# Mutating a minibinder against a Paenibacillus VOC domain protein

The target, a VOC domain-containing protein from Paenibacillus (possibly a single domain of it): MAQKLTGQFGIMLRVRDLEQASSWYCLHLGFTLGPHDFHDFAELHINGRNVLHLLKSDGSTPMTEPNFGLYVNDAESLHKSLKESGVKVTDMIRRSDHAEFFVTDPDGNTLGLTQWF

The starting minibinder, 70 residues long: QSLREVVAAMARERLAKVPGVSEEDRRLILRYLESPSSTAFVEASAVVNKYSQELPEGRRLLQEYLRARQ

Predicted structure:
Amino acid sequence: MAQKLTGQFGIMLRVRDLEQASSWYCLHLGFTLGPHDFHDFAELHINGRNVLHLLKSDGSTPMTEPNFGLYVNDAESLHKSLKESGVKVTDMIRRSDHAEFFVTDPDGNTLGLTQWF
Amino acid sequence: QSLREVVAAMARERLAKVPGVSEEDRRLILRYLESPSSTAFVEASAVVNKYSQELPEGRRLLQEYLRARQ
Repeated sequence: MAQKLTGQFGIMLRVRDLEQASSWYCLHLGFTLGPHDFHDFAELHINGRNVLHLLKSDGSTPMTEPNFGLYVNDAESLHKSLKESGVKVTDMIRRSDHAEFFVTDPDGNTLGLTQWF
Repeated sequence: QSLREVVAAMARERLAKVPGVSEEDRRLILRYLESPSSTAFVEASAVVNKYSQELPEGRRLLQEYLRARQ
């Protein structure tokens, strides 16, 4: 029996300007730039693994309510840094076992950022 | 002396005073300041994120550049 899925993934986001978006994610959220062609796509990596796969939009509106989140080591510190940088963030939601907030990129894509205790 | 060259010279002087930052990492920041490009920006971003407590001015500079392009 052939197994067709490898278990590797890349979350696809549509952006209007791949250079601008890659720079934004790398600076504000700590991604590194992987394989790319700024006329077509860019892979954004964490610890050498593909996490985001940015696709050039043909003018369509990117997803404004994506159903995914990324884990962070220190949500309070990241939230403060992003807010001071003028990045659009929601208020922190704090629960007994996690803290989370949402960040919006320049194209309107929204990501959850969660620290598990 | 161009504005870019002045900014790079000031950054070189300040970077030389920051302990714990490797020579290669200093060179990546200076490369961006001297010859900006998206690839150089991403490399500089990795450095300022790695040394976020040691290089807060470098991070702020990159944030201002990014904001101006939006």

The site on the target includes a helical stretch with E19, Q20, S22, S23, C26, L27 and H28. Beyond it come G30, F31 and F38 in loops and T32, L33 and H36 in strands. A further patch consists of helical S81, E84 and S85 and the loop residues G86 and V87.

All structures here are computed, and each verdict reflects a prediction about the interface rather than a measured affinity. Every variant is made from, and compared with, the working design, meaning the best one so far. At first this is the starting sequence, which the model cannot place on the target with confidence.

## S38E

Q: What happens when S38, in the binder's third helix, becomes a longer, negatively charged glutamate?

A: S38E is less likely to bind, by the model, and is dropped. The binder's placement is uncertain with either residue, so no particular contact can be blamed.

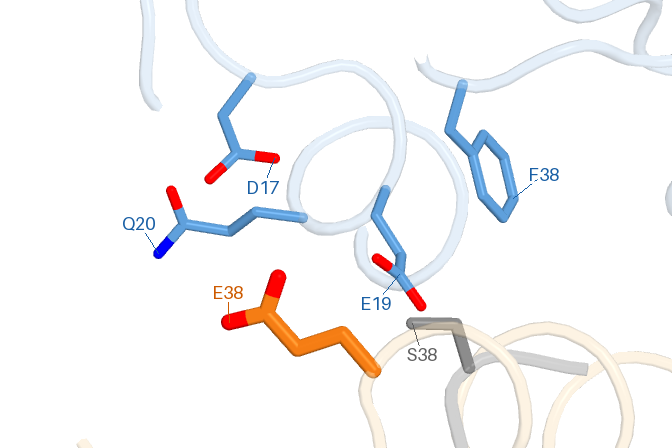
Binder mutation S38E with target D17, E19, Q20 and F38; in the close-ups the old side chain is gray, the new one orange and the target's residues blue. The close-ups each come from a single predicted structure, whose polar contacts are dashed; the text counts only contacts that most of the models share.

## Q63H

Q: Binder Q63 lies in the fourth helix. How does histidine fare there?

A: Q63H ranks lower and is not kept. It trades a flexible amide for a compact polar ring, but neither version docks reliably enough to show why that matters.

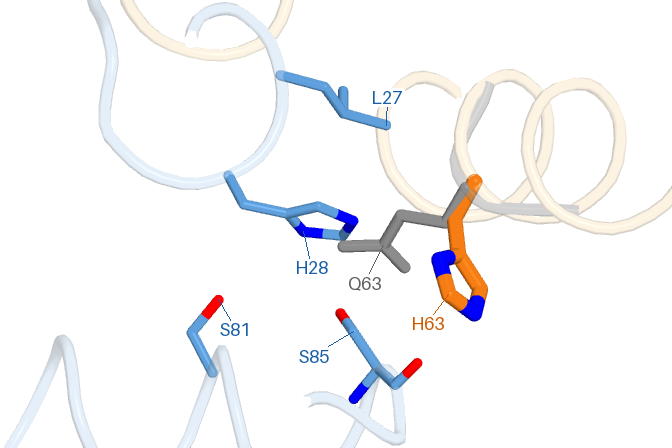
Binder mutation Q63H with target L27, H28, S81 and S85.

## R67H

Q: One turn further along the binder's fourth helix, what does R67H do?

A: The variant ranks about level with the working design, which stays as it is. Arginine has no reliable placement to compare against, and the shorter, mostly uncharged histidine makes no lasting contact with the target.

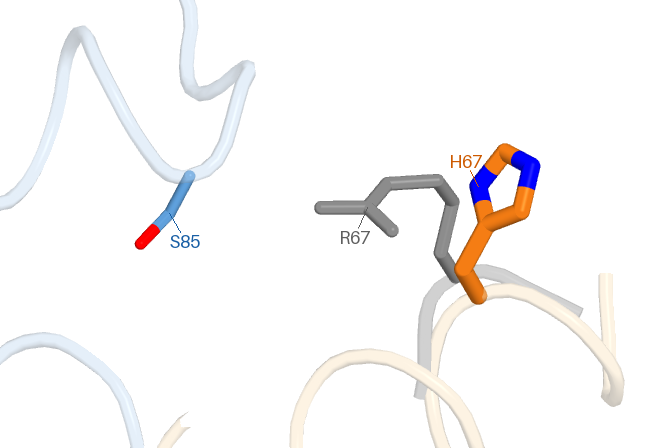
Binder mutation R67H with target S85.

## L66H

Q: What is the effect of replacing hydrophobic L66, in the same binder helix, with polar histidine?

A: Predicted binding is essentially unchanged, and L66 stays. Docking is uncertain before and after, so the tie says little about what this position needs in a well-seated binder.

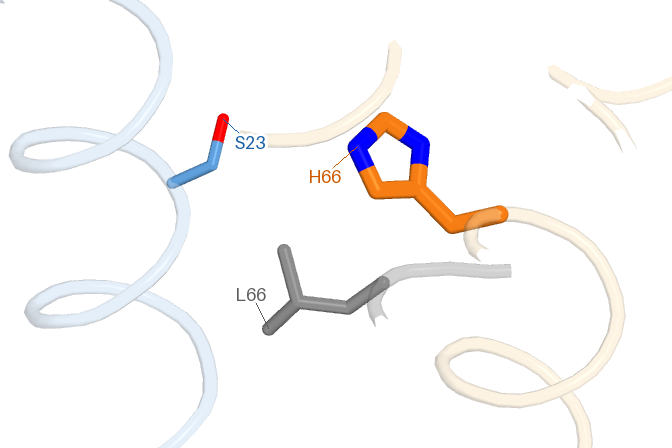
Binder mutation L66H with target S23, the old binder being overlaid on the new pose.

## Q70L

Q: The binder ends in a loop residue, Q70. How does a leucine there compare?

A: Q70L is expected to be a weaker binder and is set aside. The chain gains a hydrophobic tip, but with no dependable pose for either version, contacts cannot explain the decline.

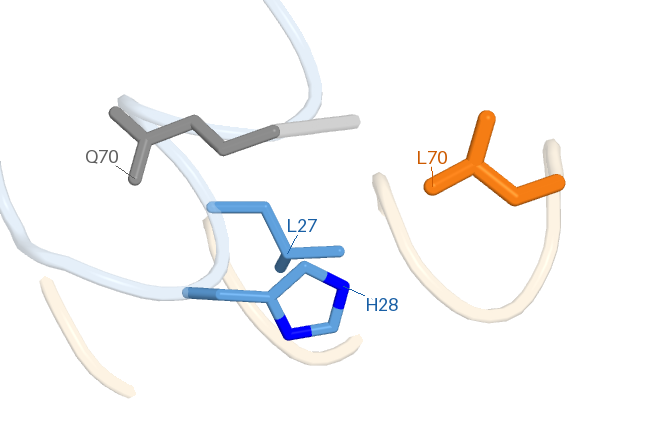
Binder mutation Q70L with target L27 and H28, the old binder being overlaid on the new pose.

## S45Y

Q: What follows from exchanging small S45, in the binder's third helix, for tyrosine?

A: The model rates S45Y as less likely to bind, so serine remains. Tyrosine also has a hydroxyl, but carries it at the far end of a bulky ring. Size may be the problem, though neither version settles into a position that could confirm this.

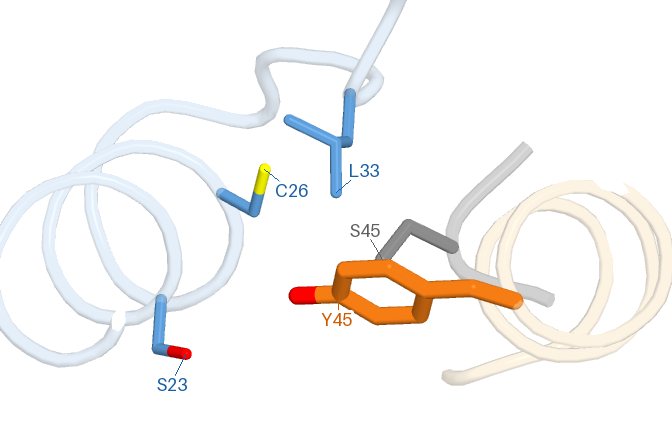
Binder mutation S45Y with target S23, C26 and L33, the old binder being overlaid on the new pose.

## N49D

Q: Aspartate has nearly the shape of asparagine but carries a negative charge. How does N49D, in the binder's third helix, turn out?

A: It makes no real difference to the ranking and is not adopted. Both versions lack a trustworthy placement, which leaves open whether a docked binder would tolerate the charge.

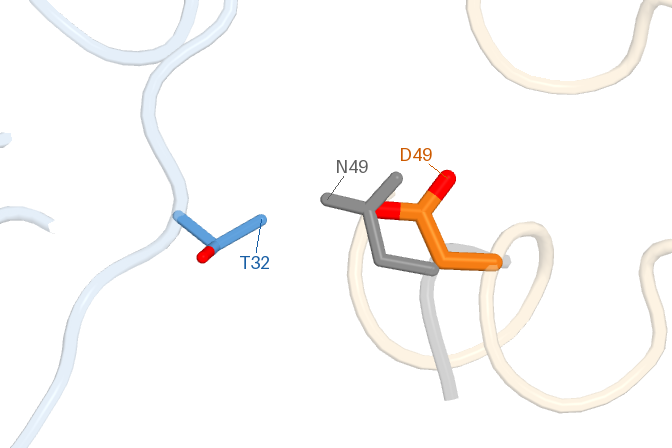
Binder mutation N49D with target T32, the old binder being overlaid on the new pose.

## Q63R

Q: What does a long, positively charged arginine do in place of Q63 in the binder's fourth helix?

A: Q63R is predicted to bind far more tightly and becomes the working design. The previously ill-defined complex now has a confident arrangement, with R63 resting against target S85.

Arginine's reach may be what counts, since it is longer than both glutamine and the histidine that ranked lower. Its charge could also suit a patch that includes target E84, although no salt bridge is seen there. The contact with S85 alone hardly accounts for so large a gain.

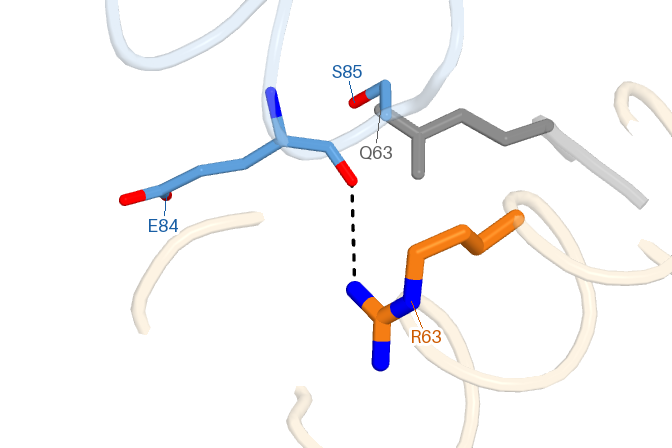
Binder mutation Q63R with target E84 and S85, the old binder being overlaid on the new pose.

## K50R

Q: K50R exchanges one positive side chain for another in the binder's third helix. What is the result?

A: It ranks far lower, and lysine is retained. K50 has no persistent contact with the target, yet with arginine the model can no longer position the binder confidently. The contacts do not explain this, and even a conservative change can evidently upset the prediction.

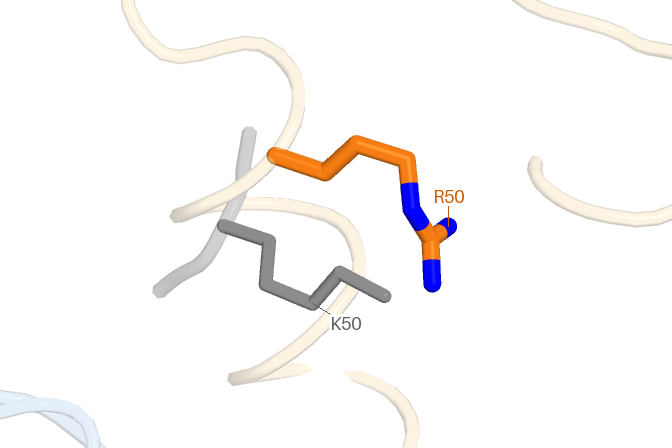
Binder mutation K50R, with no target residue near enough to be drawn.

## S45L

Q: How does the working design respond to leucine in place of S45 in its third helix?

A: S45L is predicted to destabilize the complex severely and is rejected. Binder S45 sits against target S23 and forms a hydrogen bond with it, whereas the leucine variant has no reliable pose.

Leucine is larger and has no hydroxyl. Because tyrosine also ranked lower here, albeit in the starting sequence, the likely reading is that this spot calls for a small side chain with a hydrogen-bonding group close to the backbone.

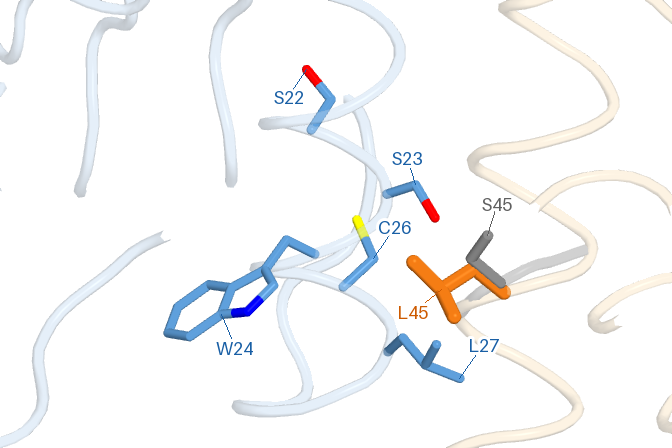
Binder mutation S45L with target S22, S23, W24, C26 and L27, the variant being overlaid on the earlier design's pose.

## L3V

Q: Near the start of the binder's first helix, what comes of shortening L3 to valine?

A: L3V is expected to be a much weaker binder, so it goes no further. L3 only grazes target Q20, S23 and L27, but with valine the docking becomes uncertain.

Such light contacts are a thin explanation for so large a loss. Valine branches close to the backbone and suits helices less well than leucine, so the cost may lie partly within the binder itself.

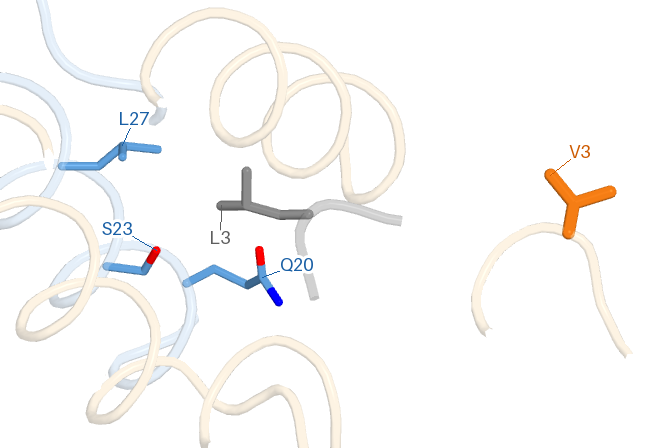
Binder mutation L3V with target Q20, S23 and L27, the variant being overlaid on the earlier design's pose.

## S38N

Q: Asparagine, like serine, is polar and uncharged. What does S38N do in the binder's third helix?

A: The variant is far less likely to bind, by the model, and is discarded. Binder S38 hydrogen-bonds to target E19 and nestles against both E19 and F38. With asparagine, the binder loses its well-defined placement.

Asparagine can donate a hydrogen bond too, so polarity alone seems insufficient. It and the glutamate tried earlier are both larger than serine, which suggests a snug space suited to a short hydroxyl side chain. Glutamate might also be repelled by target E19.

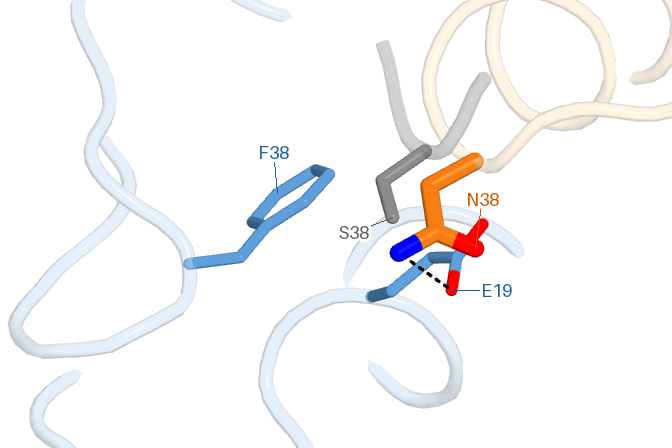
Binder mutation S38N with target E19 and F38.

## R14M

Q: What happens when charged R14, in the binder's first helix, gives way to hydrophobic methionine?

A: R14M is predicted to stabilize the complex, and it joins Q63R in the working design. Neither arginine nor methionine keeps up any contact with the target at this position. Elsewhere, binder N49 loses a hydrogen bond to the backbone of target L27.

The contacts therefore do not explain the gain. Methionine may improve the binder's internal packing, but that is only an inference.

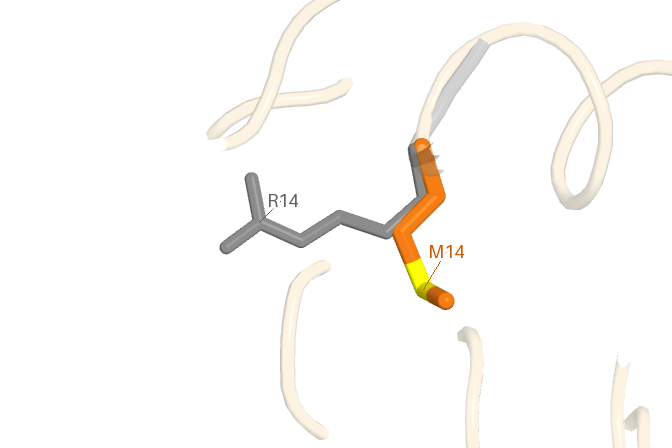
Binder mutation R14M, with no target residue near enough to be drawn.

## I29L

Q: In the binder's second helix, how does I29 compare with its isomer, leucine?

A: The two are expected to bind about equally well, and isoleucine stays. Neither engages the target consistently. A swap that preserves size and hydrophobicity away from the interface plausibly leaves the binding face undisturbed.

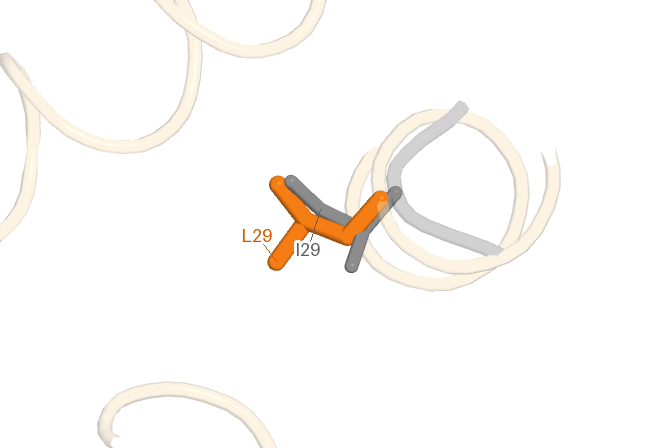
Binder mutation I29L, with no target residue near enough to be drawn.

## L55A

Q: L55 lies in the binder loop between the third and fourth helices. What does trimming it to alanine do?

A: L55A is predicted to bind more weakly and is not carried forward. Neither residue has a sustained contact with the target, so the cause is not visible at the interface. The leucine may help hold together the two helices it links, both of which touch the target.

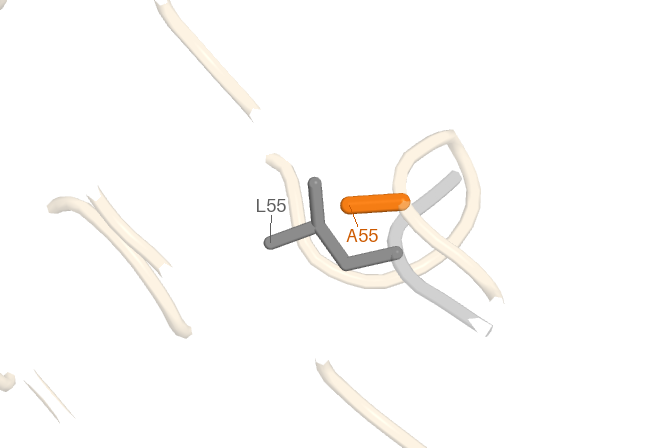
Binder mutation L55A, with no target residue near enough to be drawn.

## N49L

Q: What is the outcome of changing N49, in the binder's third helix, to leucine?

A: N49L ranks much lower, leaving the working design unchanged. Binder N49 lies against target L27, while the leucine variant cannot be placed with confidence.

A hydrophobic neighbor evidently does not guarantee that a hydrophobic residue will suit. Nor is the hydrogen bond to the L27 backbone a ready explanation, since it already disappeared with R14M. The position may prefer a compact polar group, which would fit the neutral result for aspartate, though that comes from a poorly docked background.

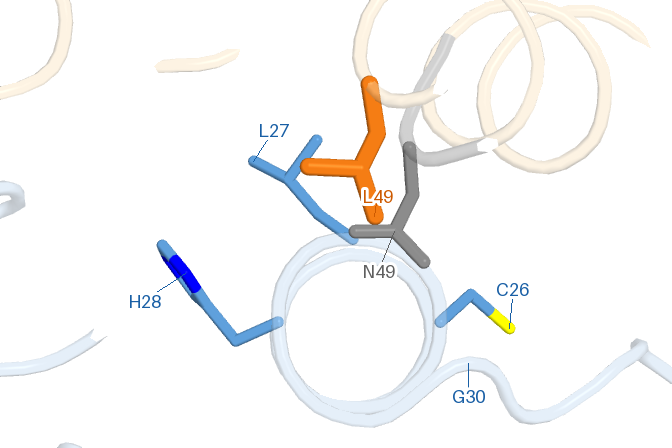
Binder mutation N49L with target C26, L27, H28 and G30.

## L62F

Q: How does aromatic phenylalanine fare in place of L62 in the binder's fourth helix?

A: L62F is predicted to bind far more weakly, and leucine is kept. L62 sits against target L27 and H28, and F62 keeps those contacts while also reaching S85. In addition, binder L3 now presses against target Q20, and binder L66 against target V87.

A longer set of contacts need not mean a better interface, and these gains do not explain the loss. One possibility is that the rigid ring nudges the helices into a less favorable fit.

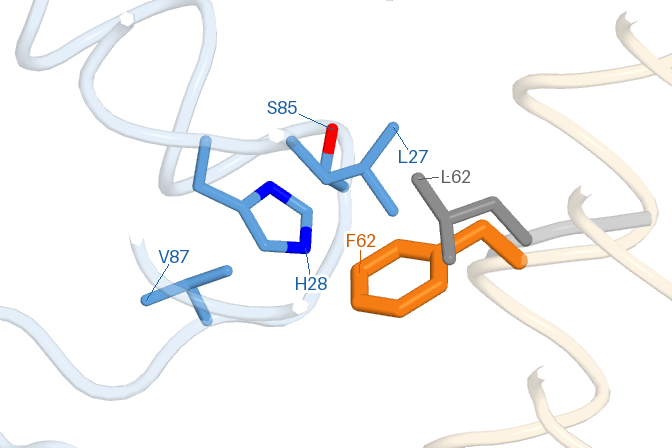
Binder mutation L62F with target L27, H28, S85 and V87.

## The final design

The best design overall carries Q63R and R14M: QSLREVVAAMAREMLAKVPGVSEEDRRLILRYLESPSSTAFVEASAVVNKYSQELPEGRRLLREYLRARQ

It ranks far above the starting sequence, and its interface is predicted with confidence.

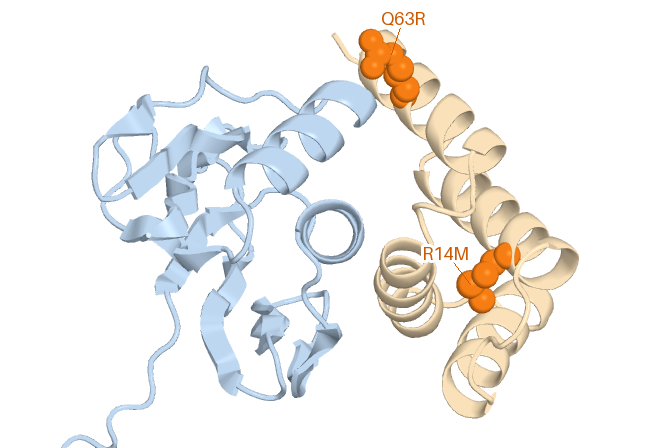
The whole final complex, with the target in pale blue, the binder in pale orange and the side chains that differ from the start as orange spheres.

## What this target wants from a binder

The predictions favor a binder whose third helix carries most of the interface, with short hydroxyl-bearing side chains making its hydrogen bonds: S38 to target E19, T39 to target H36 and S45 to target S23. Nonpolar residues fill in around them. Binder F41 covers target E19 and S23, V42 meets target E19, S22, S23, L33 and F38, and small A46 fits against target C26 and T32. Polar N49 lies on target L27. Of these, T39, F41, V42 and A46 are never mutated, so their roles rest on the modelled structure alone.

The first and fourth helices complete the predicted interface. Binder R4 supplies a positive charge for a salt bridge with target E19, and hydrophobic M10 touches target L27. Binder L62 rests on target L27 and H28, and L66 on target S85 and G86. At binder position 63, beside target S85, the model strongly favors a long, basic arginine.

Within the binder, the predictions argue against enlarging S38 or S45, putting leucine at 49 or 70, or introducing phenylalanine at 62 or histidine at 63. Residues with little or no target contact also deserve care: the model favors methionine over arginine at 14, and favors keeping L3, K50 and L55.